Scientist: The target is a C-type lysozyme inhibitor domain-containing protein from Pasteurellaceae: MKIQTALFSMIGLLATISAHATIMQQSSENEITKVVYACKDKNTLDVIFVNTDKDSYAIINQVDEMIPMKNVKSASGAVYKPINPNYDYELATKGNTATLLANDKPIIEECTLE

The starting minibinder is: SSEEEERQAEKLVQMLENSPELFDAMSDEQFAKLMRFVAAAPPGSQRVIRRLKEEYRERQRRQQ

Co-folded model of the target and the binder:
């Protein structure tokens, strides 16, 4: 009896909240996050992640230049490659870890968010 | 310094001009937040940021 009453109330409330809270629940559309990884050899790696309705992006800052990257399909974690193919970088992330490669060689390694 | 911050804002403009896919995918709110992440807001940077916002809106009109 009380469980059924709670279900009716929750359904009505959820419908009202969903109409007003839809823009608050759009998690991937509004996520821009700046992170600073601590990496091997006292290096740091600054990344801005941009999630949109359609795709995920990352912006790295290398050699005094901001380089936008797009998420590509990967078997594990999130991998990003430059939108402009004239750049030869790869950002490989998994959980709180990351590695930056240039010319298929790791250049900033063992990065963590701790 | 304000000169370094203006230089960072100009790098942001260059990046967005060279990345139409990212530029076109961002909402106005995301674009404004990105500007704040990569540029401090001294008077000189605010001028560049305002110019970027105007260019962003012009690009959106061309997509329609």
């Amino acid at each position: 009896m009380k469980i059924q009453t709670a279900l009716f109330s929750m359904i009505g409330l959820l419908a009202t909240i969903s109409a007003h809270a839809t823009i608050m629940q759009q998690s991937s559309e509004n996520e821009i996050t700046k992170v600073v990884y601590a990496c091997k050899d006292k290096n740091t790696l600054d990344v801005i992640f941009v999630n949109t309705d359609k795709d995920s992006y990352a912006i790295i800052n290398q050699v005094d230049e901001m380089i936008p990257m797009k998420n590509v399909k990967s078997a594990s974690g999130a991998v990003y490659k430059p939108i402009n193919p004239n750049y030869d970088y790869e950002l490989a992330t998994k959980g709180n870890t990351a590695t930056l490669l240039a010319n298929d060689k790791p250049i900033i390694e063992e990065c963590t968010l701790e | 310094s304000s000169e370094e911050e203006e230089r960072q804002a100009e790098k942001l403009v260059q990046m967005l001009e060279n990345s139409p896919e990212l530029f076109d995918a961002m909402s106005d709110e995301q674009f404004a937040k990105l500007m704040r992440f990569v540029a401090a807001a001294p008077p000189g940077s605010q001028r560049v940021i305002r110019r970027l916002k105007e260019e962003y809106r012009e690009r959106q009109r061309r997509q329609q």

Colleague: Every structure and binding outcome here is computed rather than measured.

Scientist: What would you expect from p.Lys11Tyr + p.Gln30Asn in the binder?

Colleague: Expect much weaker binding. Lys11, in helix 1, forms a salt bridge with target Asp64, while Gln30, in helix 3, touches target Ile32 and hydrogen-bonds to the target's Asn51 backbone. The candidate cannot be placed reliably, so its contacts are unknown.

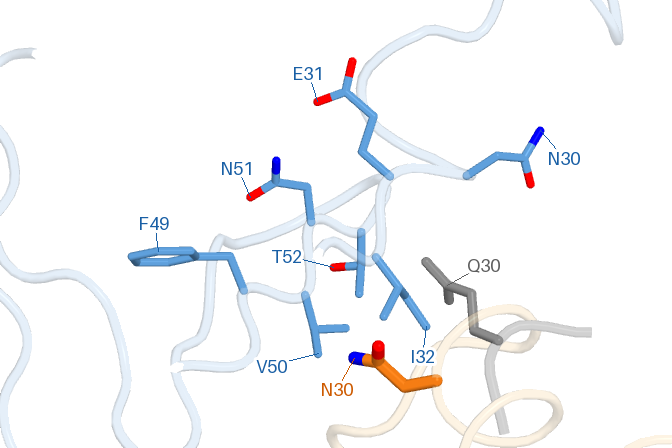
p.Gln30Asn overlaid on the earlier pose, with the old side chain gray, the new one orange, and target residues, including Ile32 and Asn51, blue. Only one of the repeated predictions is pictured each time, with dashes for its possible hydrogen bonds; the description keeps to bonds found in a majority of the models.

Scientist: Is p.Lys11His + p.Ala25Val an upgrade or a downgrade?

Colleague: A large predicted downgrade. Besides changing position 11, it enlarges Ala25, which rests against target Tyr57 from helix 2. No dependable pose emerges, and either substitution could be responsible.

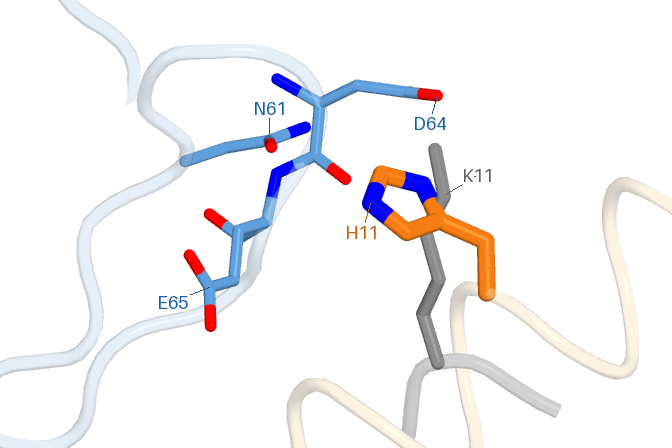
p.Lys11His overlaid on the earlier pose, near target Asn61, Asp64 and Glu65.

Scientist: Does p.Asn18Arg + p.Lys33Gln tend to improve or spoil binding?

Colleague: It is predicted to improve it, and becomes the baseline. Asn18, in helix 1, has no steady partner, whereas the longer, positive arginine forms a salt bridge with target Glu65 and a hydrogen bond to the target's Met66 backbone. Gln33, in helix 3, keeps lysine's packing and backbone hydrogen bond with target Ile32. Elsewhere, binder Gln8 gains target Asn61 and Met66, while binder Ser19 and Leu34 lose packing. Arginine seems the likelier contributor, but the pair leaves that unproven.

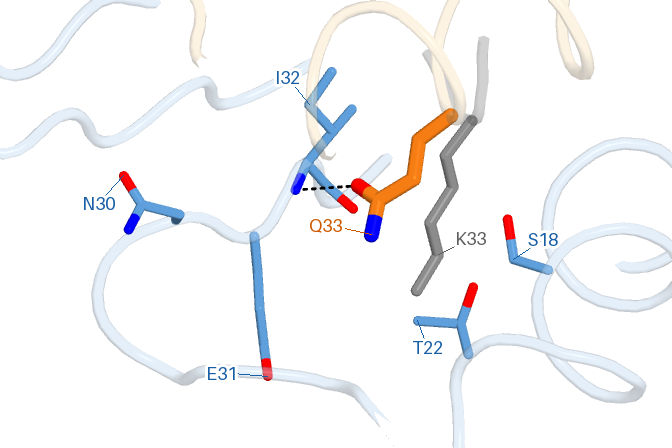
p.Lys33Gln in the new pose, near target Asn30, Glu31 and Ile32.

Scientist: Is p.Leu22Met + p.Arg36Lys harmful or helpful?

Colleague: Harmful, by prediction. Leu22, in helix 2, nestles against target Val50, Tyr57 and Ile59; unbranched methionine loses Val50, and binder Glu21 and Gln30 also shed packing. Position 36, in helix 3, has no steady contact either way. Leucine's shape may fit better, though both substitutions could matter.

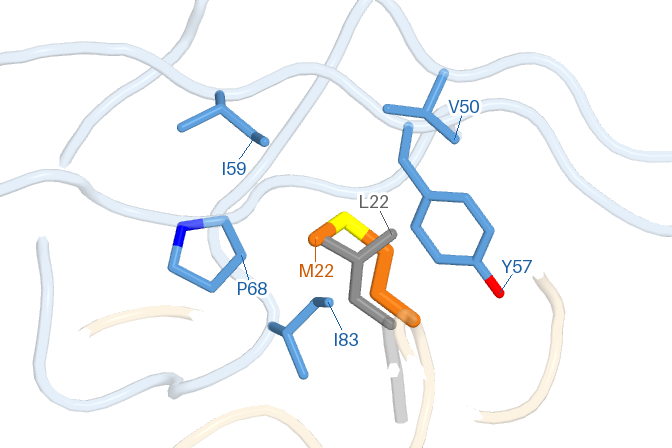
p.Leu22Met beside target Val50, Tyr57 and Ile59.

Scientist: What should I expect from p.Gln8Glu?

Colleague: Expect stronger binding, probably, so this becomes the baseline. Gln8, in helix 1, hydrogen-bonds to target Asn61 and touches target Met66. Glutamate trades those for a salt bridge with target Lys34, which apparently outweighs having the target's negative Asp46 nearby.

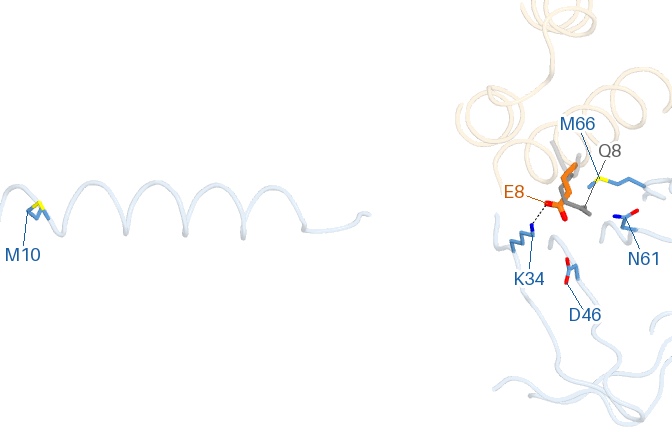
p.Gln8Glu among target Lys34, Asp46, Asn61 and Met66.

Scientist: Is p.Lys11Leu + p.Ser19His an upgrade or a downgrade?

Colleague: A predicted upgrade, and both are carried forward. Leu11 keeps lysine's packing against target Asp64 and Met66 without its salt bridge, and binder Arg7 now pairs with that aspartate. In the loop after helix 1, Ser19 only grazes target Pro68, while the larger histidine lies against target Pro68 and Ile83. Binder Gln30 loses target Ile32. Better nonpolar packing may explain the gain, but neither substitution is isolated.

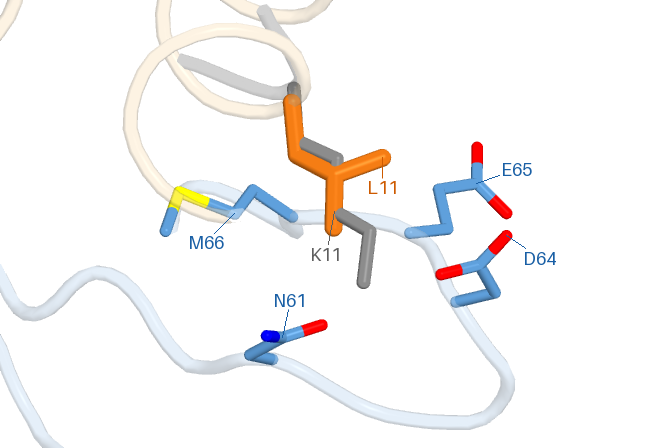
p.Lys11Leu beside target Asp64 and Met66.

Scientist: Would p.Arg18Trp improve binding or spoil it?

Colleague: It is predicted to spoil it badly. Arginine's salt bridge to target Glu65 and hydrogen bond to the target's Met66 backbone disappear, tryptophan finds no lasting partner, and the binder shifts. This suggests the site rewards charge and hydrogen bonding over bulk.

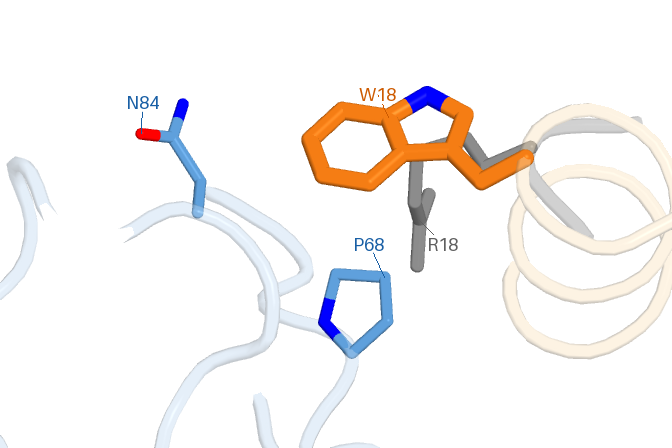
p.Arg18Trp in the new pose, near target Pro68 and Asn84.

Scientist: Is p.Glu10Arg + p.Arg36Asp harmful or helpful?

Colleague: Very harmful, as modelled. These reverse charges in helices 1 and 3, but neither position steadily touches the target before or after, so the contacts offer no explanation.

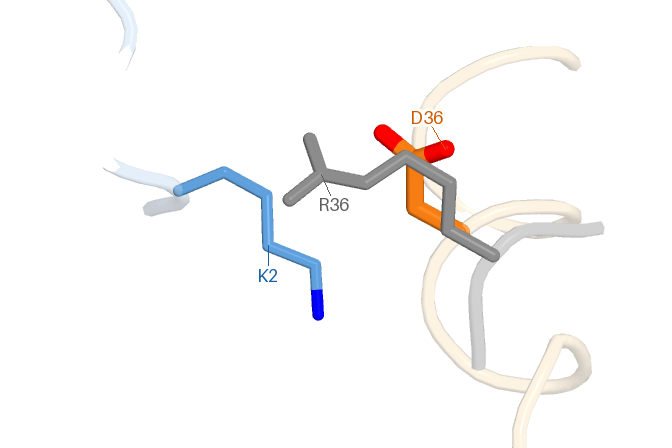
p.Arg36Asp with target Lys2.

Scientist: What would you expect with p.Arg36Asp + p.Glu54Ala?

Colleague: Expect far weaker binding. Neither position 36 nor position 54, in helix 4, engages the target steadily in either form. Binder Arg18 loses its hydrogen bond to target Met66, and binder Ala25 moves from target Thr52 to Tyr57, so the effect may be indirect.

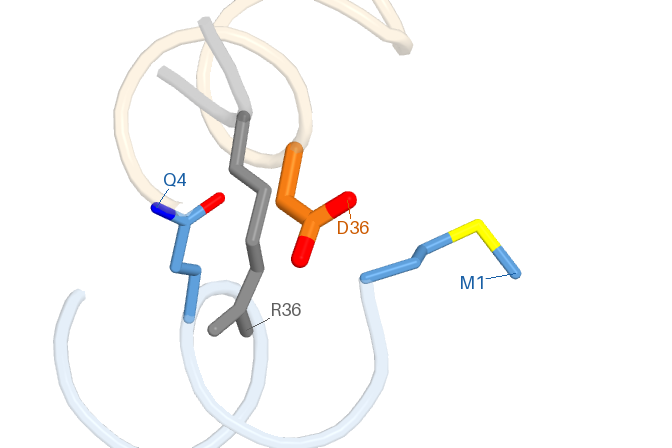
p.Arg36Asp in the new pose, with target Met1 and Gln4.

Scientist: Is p.Glu5Asp an upgrade or a downgrade?

Colleague: Neither; a predicted sideways move, and the baseline stays. This helix 1 side chain shortens but keeps its charge, with no stable target contact either way.

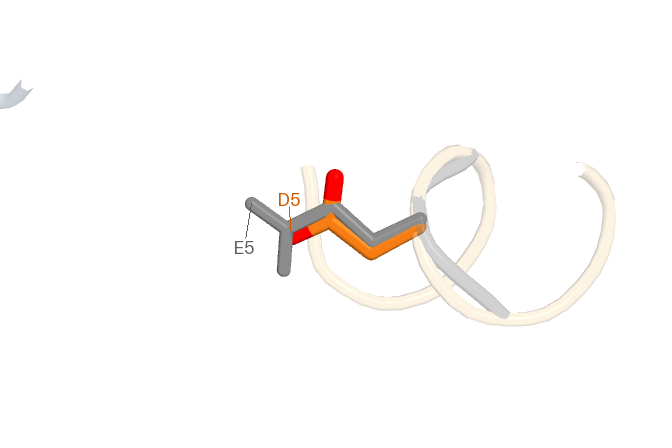
p.Glu5Asp in the new pose, with no target residue close enough to draw.

Scientist: Does p.Leu22Phe tend to improve or spoil binding?

Colleague: It spoils predicted binding considerably. In this baseline, Leu22 sits against target Tyr57 and Ile83. Phenylalanine keeps Tyr57 but exchanges Ile83 for target Ile59 and Pro68, and binder Arg18 loses its backbone hydrogen bond to target Met66. The larger ring may unsettle the neighbouring interface.

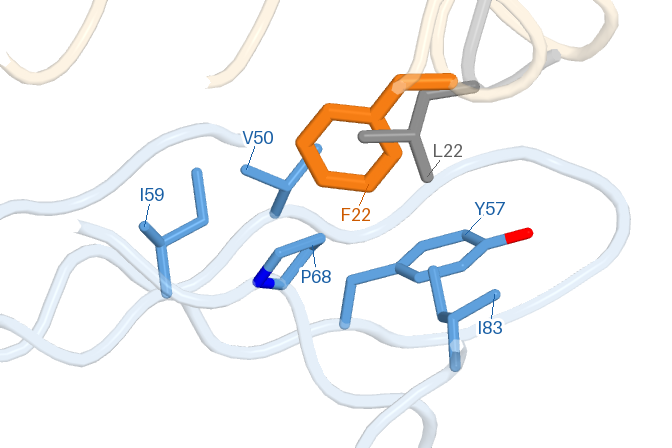
p.Leu22Phe among target Tyr57, Ile59, Pro68 and Ile83.

Scientist: Is p.Ser2Asp + p.Glu55Leu harmful or helpful?

Colleague: Strongly harmful, the prediction says. Both positions, in helices 1 and 4, lack steady target partners before and after. Binder Ala25 loses target Thr52 and binder Phe37 loses target Ile32, but how the substitutions would cause that is unclear.

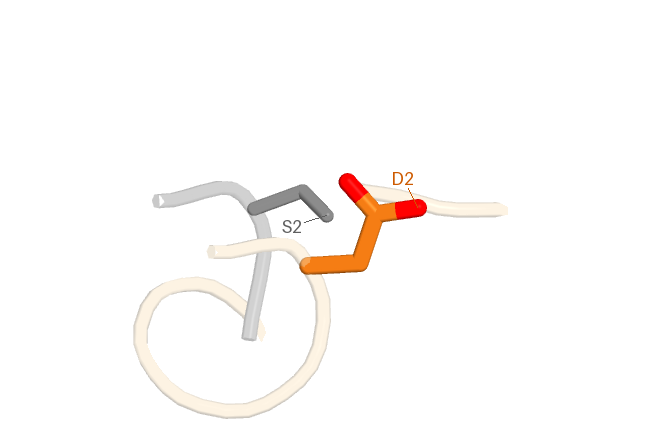
p.Ser2Asp, with no target residue within drawing range.

Scientist: What would you expect from p.Leu22Phe + p.Met26Leu?

Colleague: Expect much weaker binding. Phe22 again swaps target Ile83 for Ile59 and Pro68, and binder Arg18 again loses its hydrogen bond. The binder's loop residue Met26 brushes target Val50 and Thr52, and leucine brushes only Val50. It does not rescue the phenylalanine.

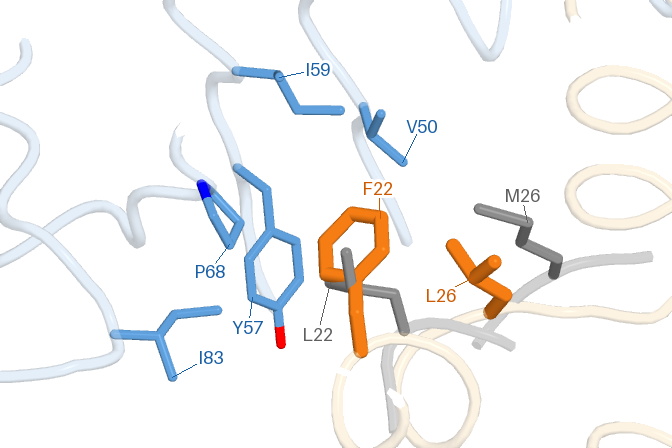
p.Leu22Phe + p.Met26Leu near target Val50, Tyr57, Ile59 and Pro68.

Scientist: Is p.Leu34Ile an upgrade or a downgrade?

Colleague: A steep computed downgrade. Both side chains meet target Ile32, and binder Gln30 even regains that contact, so the contacts don't account for it. Isoleucine branches closer to the backbone, which might suit helix 3 less well.

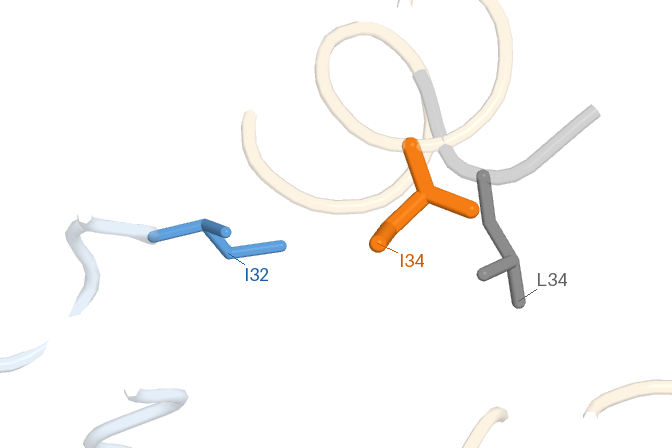
p.Leu34Ile beside target Ile32.

Scientist: Would p.Tyr56Arg improve or spoil binding?

Colleague: It is expected to spoil it. Neither residue at this helix 4 position holds a target contact. Binder Gln30 gains a hydrogen bond to the target's Asn30 backbone while binder Ala25 loses target Thr52, leaving no clear cause.

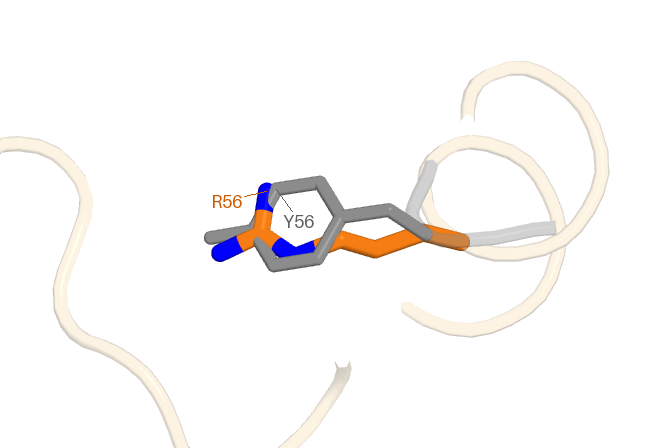
p.Tyr56Arg, with no target residue near enough to show.

Scientist: Is p.Arg36Asp alone harmful or helpful?

Colleague: Very harmful, by prediction, so it could account for both earlier candidates containing it. Neither side chain has a steady target partner. The charge reversal or aspartate's poor fit in helices might matter, but the contacts cannot say.

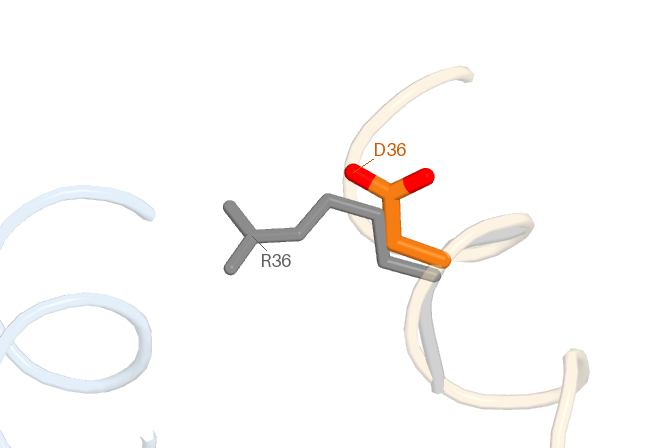
p.Arg36Asp in the new pose, with no target residue close enough to draw.

Scientist: What should I expect from p.Arg18Tyr + p.Leu22His?

Colleague: Expect far weaker binding. Tyrosine removes the charge that pairs with target Glu65, and histidine puts a polar ring where leucine meets target Tyr57 and Ile83. Either could hurt, but the pose is too uncertain to assign new contacts.

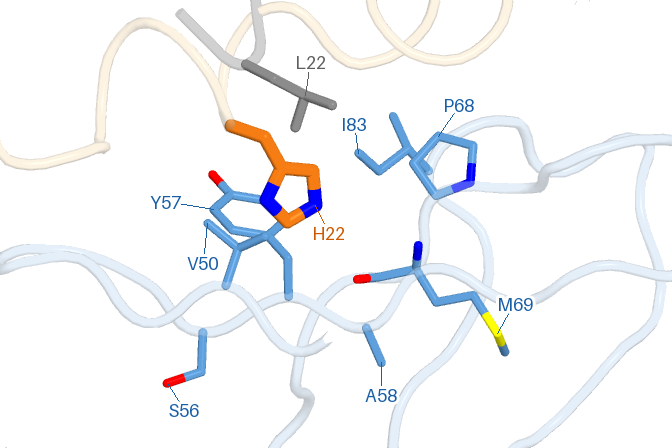
p.Leu22His overlaid on the earlier pose, near target Val50, Tyr57, Pro68 and Ile83.

Scientist: Is p.Leu11Phe + p.Phe37Asn an upgrade or a downgrade?

Colleague: A large predicted downgrade, without a trustworthy pose. Phenylalanine may crowd the spot where Leu11 meets target Asp64 and Met66, while asparagine removes the helix 3 ring lying against target Ile32. Their effects cannot be separated.

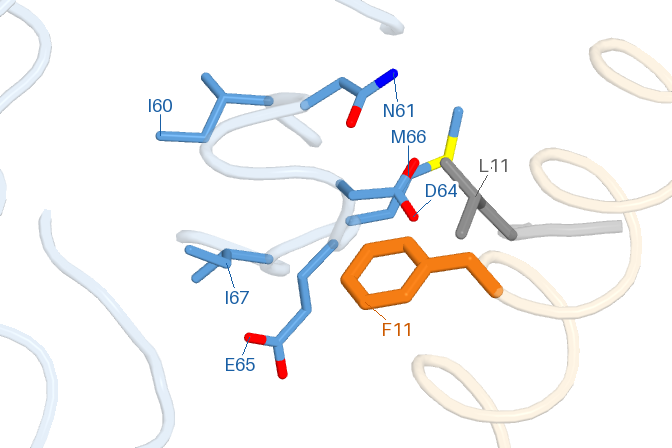
p.Leu11Phe overlaid on the earlier pose, near target Asn61, Asp64 and Met66.

Scientist: Which design is best overall?

Colleague: The one carrying p.Gln8Glu + p.Lys11Leu + p.Asn18Arg + p.Ser19His + p.Lys33Gln, with a confidently modelled interface and far better predicted binding than the start: SSEEEEREAELLVQMLERHPELFDAMSDEQFAQLMRFVAAAPPGSQRVIRRLKEEYRERQRRQQ

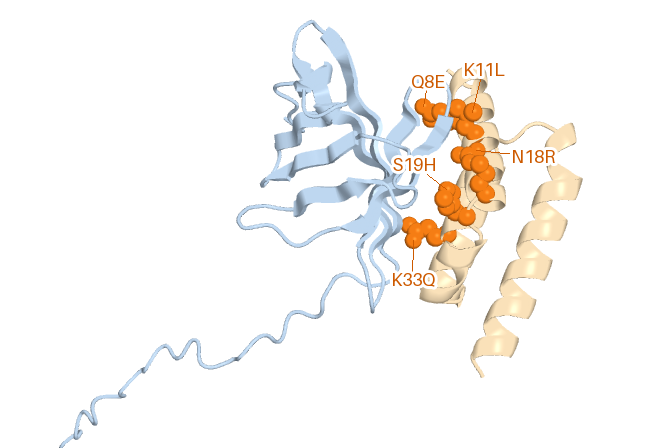
The final complex, with the target pale blue, the binder pale orange, and side chains that differ from the start as orange spheres.

Scientist: What does this target want from a binder?

Colleague: The predictions favor complementary charges along helix 1: Arg7 for target Asp64, Glu8 for target Lys34, and Arg18 for target Glu65 and the Met66 backbone. Between them, the binder's nonpolar Leu11, Leu12 and Met15 cover target Met66.

Further along, they favor binder His19 against target Pro68 and Ile83, a medium-sized aliphatic Leu22 against target Tyr57 and Ile83, and the small Ala25 beside target Thr52. In helix 3, Gln30 and Gln33 hydrogen-bond to the target backbone at Asn51 and Ile32 respectively, while the binder's hydrophobic Leu34 and Phe37 rest on that isoleucine.

They disfavor tryptophan at binder position 18, phenylalanine at 22 and isoleucine at 34, as well as aspartate at 36 and arginine at 56, although those last positions have no steady target contact. Aromatic rings at position 11 also look risky, but that evidence comes only from paired substitutions.